# Side-chain replacements in a nanobody against peptide deformylase

The target is peptide deformylase from Bacillota.

Target sequence: MALREIRLSDDPILRKKSKEITEITDRIKILLDDMIDTMNEAEGVGLAAPQVGVLRRAVVIDVGEGPIKLINPVITEMKGEEIDIEGCLSVPNRSGTVSRPQWVKVRYLDENGKEKVLEGTGLLARAICHEIDHLEGILYIDKIIEEVEIEEKNLSDEV

Starting nanobody, numbered sequentially along the chain: QVQLVESGGGLVQAGGSLRLSCAASGFTSSIYAMAWFRRAPGKEREFVAAISLPQRRTFYTDSVKGRFTISRDHAKNTVSLQMNSLRPEDTAVYYCAAAGFGGRVTALESYHYWGQGTRVTVSA

Modelled complex:
Amino acid sequence: MALREIRLSDDPILRKKSKEITEITDRIKILLDDMIDTMNEAEGVGLAAPQVGVLRRAVVIDVGEGPIKLINPVITEMKGEEIDIEGCLSVPNRSGTVSRPQWVKVRYLDENGKEKVLEGTGLLARAICHEIDHLEGILYIDKIIEEVEIEEKNLSDEV
Amino acid sequence: QVQLVESGGGLVQAGGSLRLSCAASGFTSSIYAMAWFRRAPGKEREFVAAISLPQRRTFYTDSVKGRFTISRDHAKNTVSLQMNSLRPEDTAVYYCAAAGFGGRVTALESYHYWGQGTRVTVSA
Repeated sequence: MALREIRLSDDPILRKKSKEITEITDRIKILLDDMIDTMNEAEGVGLAAPQVGVLRRAVVIDVGEGPIKLINPVITEMKGEEIDIEGCLSVPNRSGTVSRPQWVKVRYLDENGKEKVLEGTGLLARAICHEIDHLEGILYIDKIIEEVEIEEKNLSDEV
Repeated sequence: QVQLVESGGGLVQAGGSLRLSCAASGFTSSIYAMAWFRRAPGKEREFVAAISLPQRRTFYTDSVKGRFTISRDHAKNTVSLQMNSLRPEDTAVYYCAAAGFGGRVTALESYHYWGQGTRVTVSA
């Protein structure tokens, strides 16, 4: 297992669309394991392959029930709306409020190629939407309703 | 509206113990971590300890490992910091904080909600 470099928002790779995974090779399985290790080292809740420099439609998420590996995830249904603060490992100096569905249904393949369906609410729904946006080259900063400022005084004086 | 209220600070002799508490209210579904930071006089705020709310993983800065324990009381909706074997260099204002979605749990910039702080003084 290897840690991978998390790409930051000025890297143009984060603005590209990721390609569908048509064959789940050993390299894809290693990528998913590396993404989990990288997410955990960064202390995050989710990570998408473009954030580690790979333009493939792979996502990992862990909201407390262990990591989930999602290949070619597609949101098939969404309900409700919740506005809450988001940040991103790739955008370390900003945060802002973003509207997301309160509930989503997502279809995806696991690492063995089996079709799965997952329903998520709350934090999980937000994580799913956030990570799938990365596969489209969309960052949460594109969807900010109200920016939450981190005052430089607080970072320099109080950090 | 998220509100955090610290309590439990005070004066204690070196080698002693204190227990800090943080009462939390108004949490949204996107709050995923709570933490303690501290600021000594003339110093910048530094990370002390954190707990991820869904996974209940705990994190500590090296200087407090084995002496400090962060815990969550779900029934009282509080997060506590048990501080044992206190040293004069632990003297600081201690702040409770909560993180929204997406950031690193040990990083200051991940924390968007802050309490007003509680002072801890450790005398030699």

All structures and changes in binding here are computed, not measured.

## 1. S29->G + G103->K

Following S29->G + G103->K, the binder is predicted to bind more weakly than its parent, the starting design. Glycine removes the hydroxyl with which S29 in CDR1 hydrogen-bonds to target E82, while lysine adds bulk where G103 in CDR3 grazes target E43 and L89. Either could be responsible, and the candidate's placement is uncertain. The parent stays.

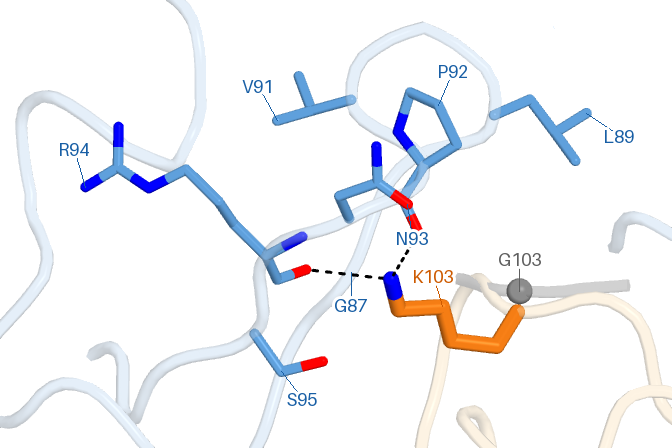
G103->K near target L89, P92 and N93, with the old side chain gray, the new one orange and target residues blue. These views use one predicted model apiece and draw its polar contacts as dashes; the discussion ignores those that don't recur across predictions.

## 2. Y32->L + Q55->E + G102->F + H112->N

In the Y32->L + Q55->E + G102->F + H112->N variant, the modelled hold on the target is far weaker. In the parent, Y32 rests on target V45, while Q55, G102 and H112 hydrogen-bond to target D62, L89 and S95, respectively. Phenylalanine may crowd the backbone pairing at 102, but no reliable pose emerges to separate the four effects. The parent is kept.

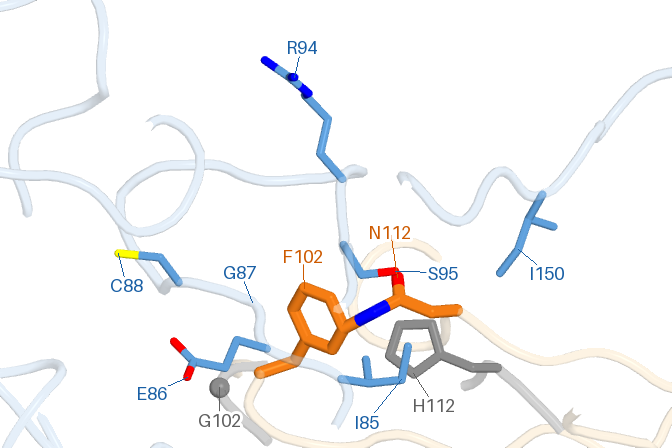
G102->F and H112->N with target I85, G87, C88 and S95.

## 3. F101->E

According to the prediction, the F101->E variant binds far worse than the parent, and it is dropped. F101 in CDR3 sits among target V45, E86, L123, R126, A127 and H130. Glutamate's contacts are unresolved, but trading an aromatic ring for a charge in this partly nonpolar pocket probably loses packing and costs desolvation energy.

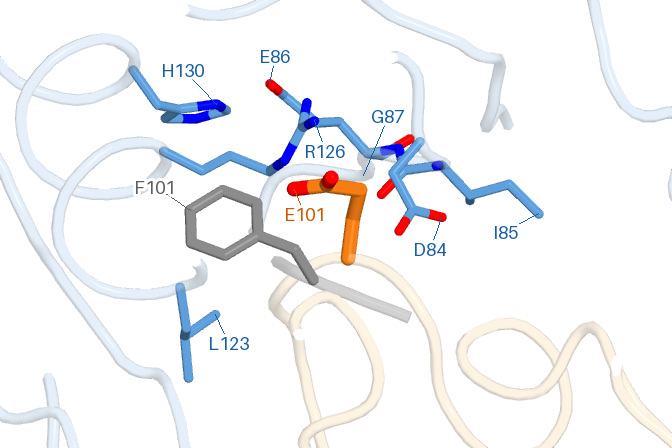
F101->E laid onto the parent's pose, among target E86, L123, R126 and H130.

## 4. S29->Y + Y32->F + F101->Y + Y113->H

Following S29->Y + Y32->F + F101->Y + Y113->H, predicted binding weakens. Binder positions 32 and 101, both against target V45 in the parent, remain aromatic. S29 loses the small side chain that bonds to target E82, and Y113, which lies on target I85, becomes smaller and more polar. Without a dependable pose the cause stays open, and the parent stands.

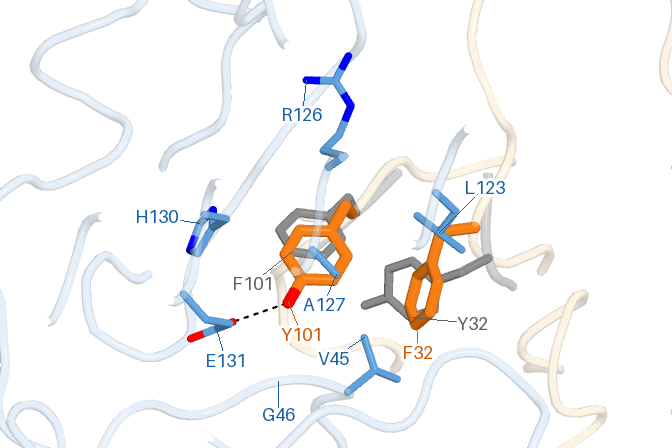
F101->Y and Y32->F with target V45, L123 and H130.

## 5. Y32->N + P54->F + L108->E + H112->D

In the Y32->N + P54->F + L108->E + H112->D variant, the computed hold is far weaker. The original residues touch target V45, V63, L155 and I85, respectively, all hydrophobic. Facing three of these with polar or acidic groups plausibly hurts, though the candidate cannot be placed reliably. None of the replacements is kept.

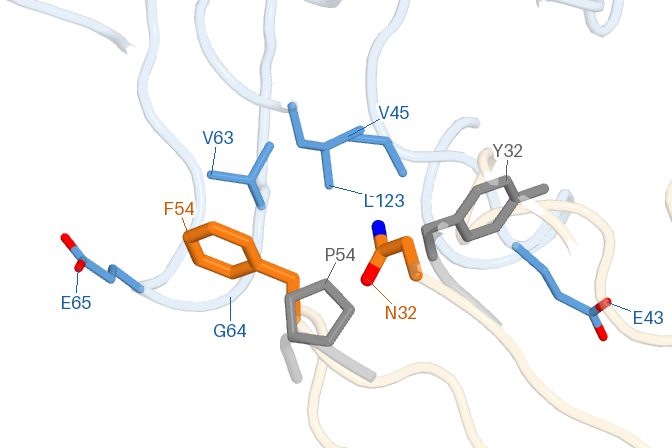
P54->F and Y32->N laid onto the parent's pose, near target V45, V63 and L123.

## 6. T28->I + P54->Y + G103->A + E109->G

The prediction has T28->I + P54->Y + G103->A + E109->G binding far worse than the parent, which stays. Isoleucine cannot make T28's hydrogen bond to target D84, and tyrosine replaces a compact, rigid CDR2 proline against target V63. Binder G103 and E109 only brush the target, although exchanges involving glycine could reshape CDR3. The new contacts are uncertain.

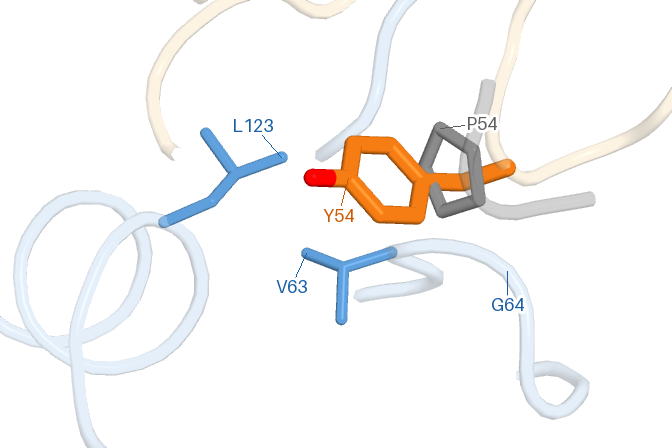
P54->Y beside target V63, G64 and L123.

## 7. R104->W

Following R104->W, the binder is expected to bind more weakly, so arginine stays. In the parent, this CDR3 residue lies against target A42 and E43. Tryptophan yields no trustworthy pose; a flexible, positive side chain probably suits this acidic stretch better than a bulky neutral ring.

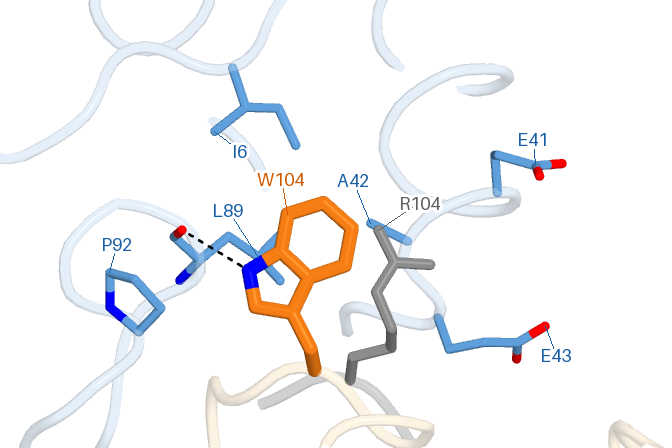
R104->W near target E41, A42 and E43.

## 8. L108->W

In the L108->W variant, the predicted hold is about unchanged. This CDR3 position trades contact with target L155 for I150, E151, E152 and K153, while binder framework residues R39 and E44 reach target N154 and K153. The target's C-terminal stretch seems to accommodate a larger residue without rewarding it. The parent keeps leucine.

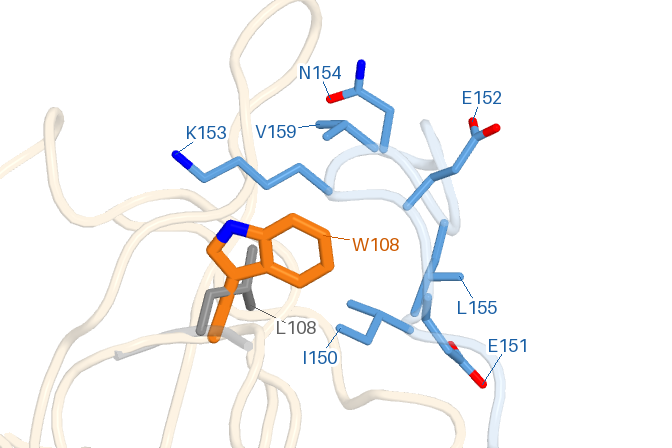
L108->W alongside target I150 through L155.

## 9. R56->G + A99->K

According to the prediction, R56->G + A99->K binds much as the parent does. Neither binder position keeps a consistent target contact before or after, which may explain the indifference. Binder E109 gains contact with target N93 to no evident benefit, and the replacements are not carried forward.

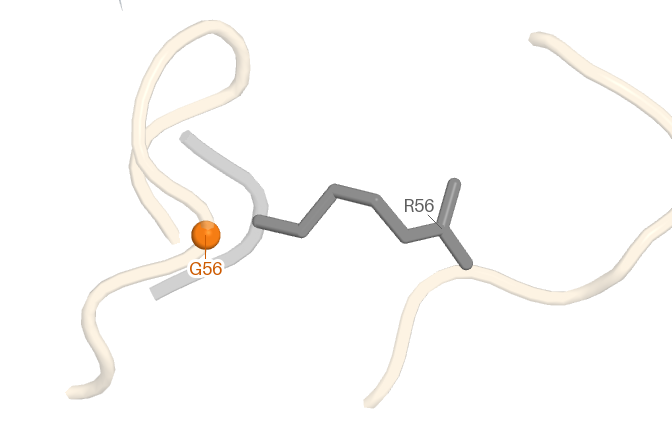
R56->G, with no target residue close enough to draw.

## 10. G102->H

Following G102->H, modelled binding is far weaker, and glycine stays. G102 hydrogen-bonds backbone to backbone with target L89. Histidine gives no settled pose, suggesting that this close approach needs glycine's small size or conformational freedom. That reading also fits candidate 2, with phenylalanine here.

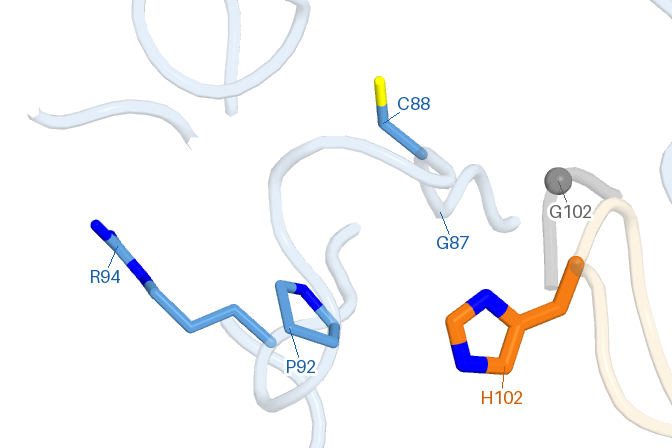
G102->H near target G87, C88, P92 and R94.

## 11. S29->Y + Y32->F + G100->F + F101->Y

In the S29->Y + Y32->F + G100->F + F101->Y variant, the predicted hold is stronger, making this the new parent. The pose shifts. In CDR1, Y29 exchanges serine's contacts with target E82 and G122 for packing across the strand residues I83, D84, I85 and T97, and F32 stays on target V45.

In CDR3, F100 reaches target I85 and V148, where glycine had no lasting contact. Y101 leaves the pocket around target R126 and H130 and lies against G44, V45 and G87. Elsewhere, binder P54 gains target L123 and Q55 bonds to the backbone of target G44. Target D84 loses its contact with binder T28 but gains a bond to the S30 backbone.

Candidate 4 shares three of these replacements, so F100 covering a hydrophobic patch is a plausible source of the difference. However, that candidate also carries Y113->H, so the comparison does not isolate F100.

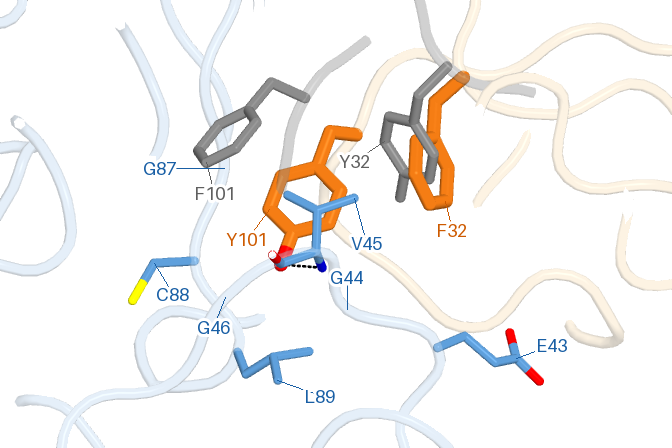
F101->Y and Y32->F with target G44, V45 and G87.

## 12. Q55->T

According to the prediction, the Q55->T variant binds better than the parent and takes its place. Glutamine in CDR2 hydrogen-bonds to the backbone of target G44 and D62, whereas the shorter threonine rests against target G64. The contacts alone do not explain why this exchange helps.

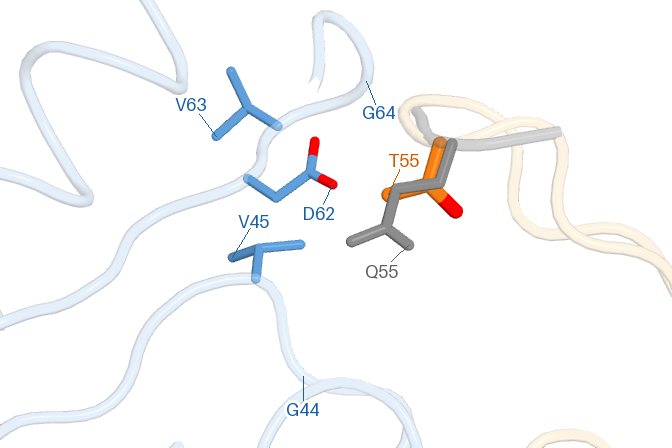
Q55->T near target G44, D62 and G64.

## 13. Y29->H + F32->Y + Y101->R + L108->F

Following Y29->H + F32->Y + Y101->R + L108->F, computed binding is far weaker, and the parent stays. Histidine offers less surface to the target strand around I85, and arginine puts a charge where a ring lay on target G44 and G87. The side chains facing target V45 and L155 also grow. With the pose undetermined, no single replacement can be blamed.

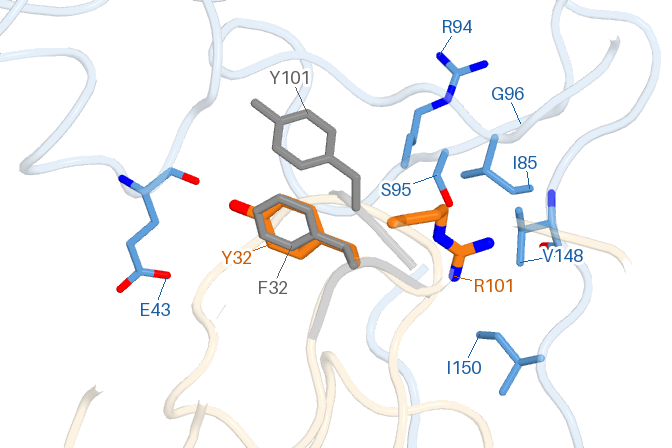
Y101->R and F32->Y laid onto the parent's pose, with target E43, I85, S95 and V148.

## 14. P54->Y + H112->N

In the P54->Y + H112->N variant, the modelled hold is far weaker. Y54 still touches target L123, and N112 swaps histidine's packing against target I150 for a hydrogen bond to S95. The pose moves: binder F100 loses target V148, and Y101 shifts its packing from target G44 and G87 to E86 and L123, gaining a backbone bond to G87. Disturbed CDR3 packing may explain the loss, but neither replacement is tested alone. Both are dropped.

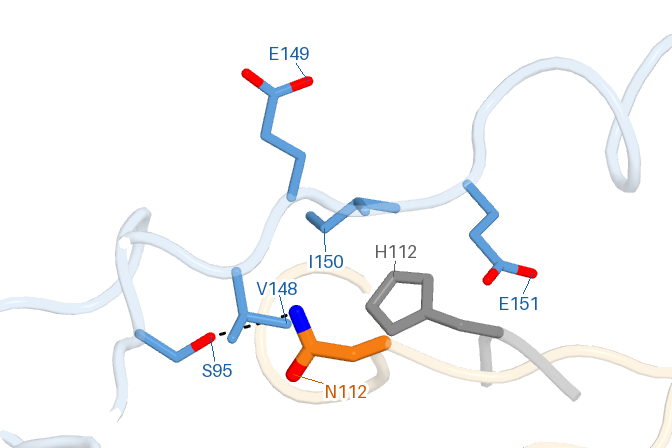
H112->N near target S95, V148 and I150.

## 15. S52->N + T55->Q

The prediction has S52->N + T55->Q binding better than the parent, and both replacements are kept. Q55 regains its bonds to the backbone of target G44 and D62 while touching G64, and binder W114 loses contact with target L155. The candidate differs from candidate 11 only by S52->N, which points to N52 as the useful change. Like serine, it has no stable target contact, so its effect may be indirect, perhaps through the shape of CDR2.

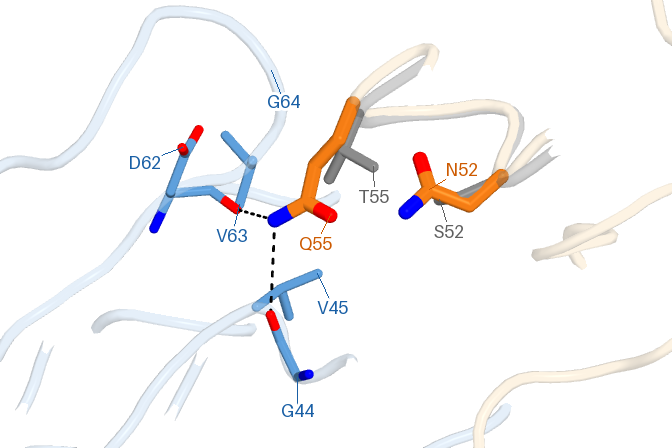
T55->Q and S52->N with target G44, D62 and G64.

## The resulting design

Candidate 15 is the best overall, carrying S29->Y + Y32->F + S52->N + G100->F + F101->Y. It is predicted to bind far better than the start, with a confidently modelled interface.

Final sequence: QVQLVESGGGLVQAGGSLRLSCAASGFTYSIFAMAWFRRAPGKEREFVAAINLPQRRTFYTDSVKGRFTISRDHAKNTVSLQMNSLRPEDTAVYYCAAAFYGGRVTALESYHYWGQGTRVTVSA

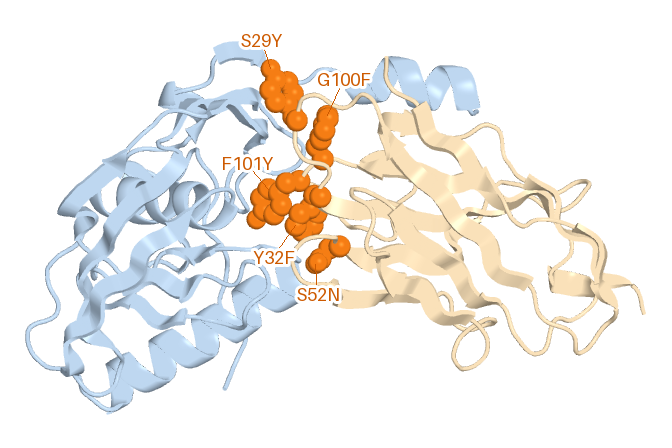
The whole final complex, target pale blue and binder pale orange, with side chains that differ from the start as orange spheres.

## What this target wants

The predictions favor aromatic residues, introduced together, on the target's strands and loops: binder Y29 across I83 to I85 and T97, F100 on I85 and V148, and F32 and Y101 around V45. Binder P54, L108 and H112 add packing against target L123, L155 and I150, respectively, and position 108 tolerates tryptophan in the starting design.

Around these, the favored contacts are polar. Binder S30 bonds to target D84, R57 to the backbone of target N40, and positive R104 forms a salt bridge with target E43. Position 55 accepts glutamine or threonine, and asparagine is favored at 52 alongside Q55.

The predictions argue most directly against glutamate at 101, a bulky replacement for G102 and tryptophan at 104. Aromatic residues at 54 and replacements of G103 or H112 also accompany weaker predicted binding, though they are seen only in combination with other changes.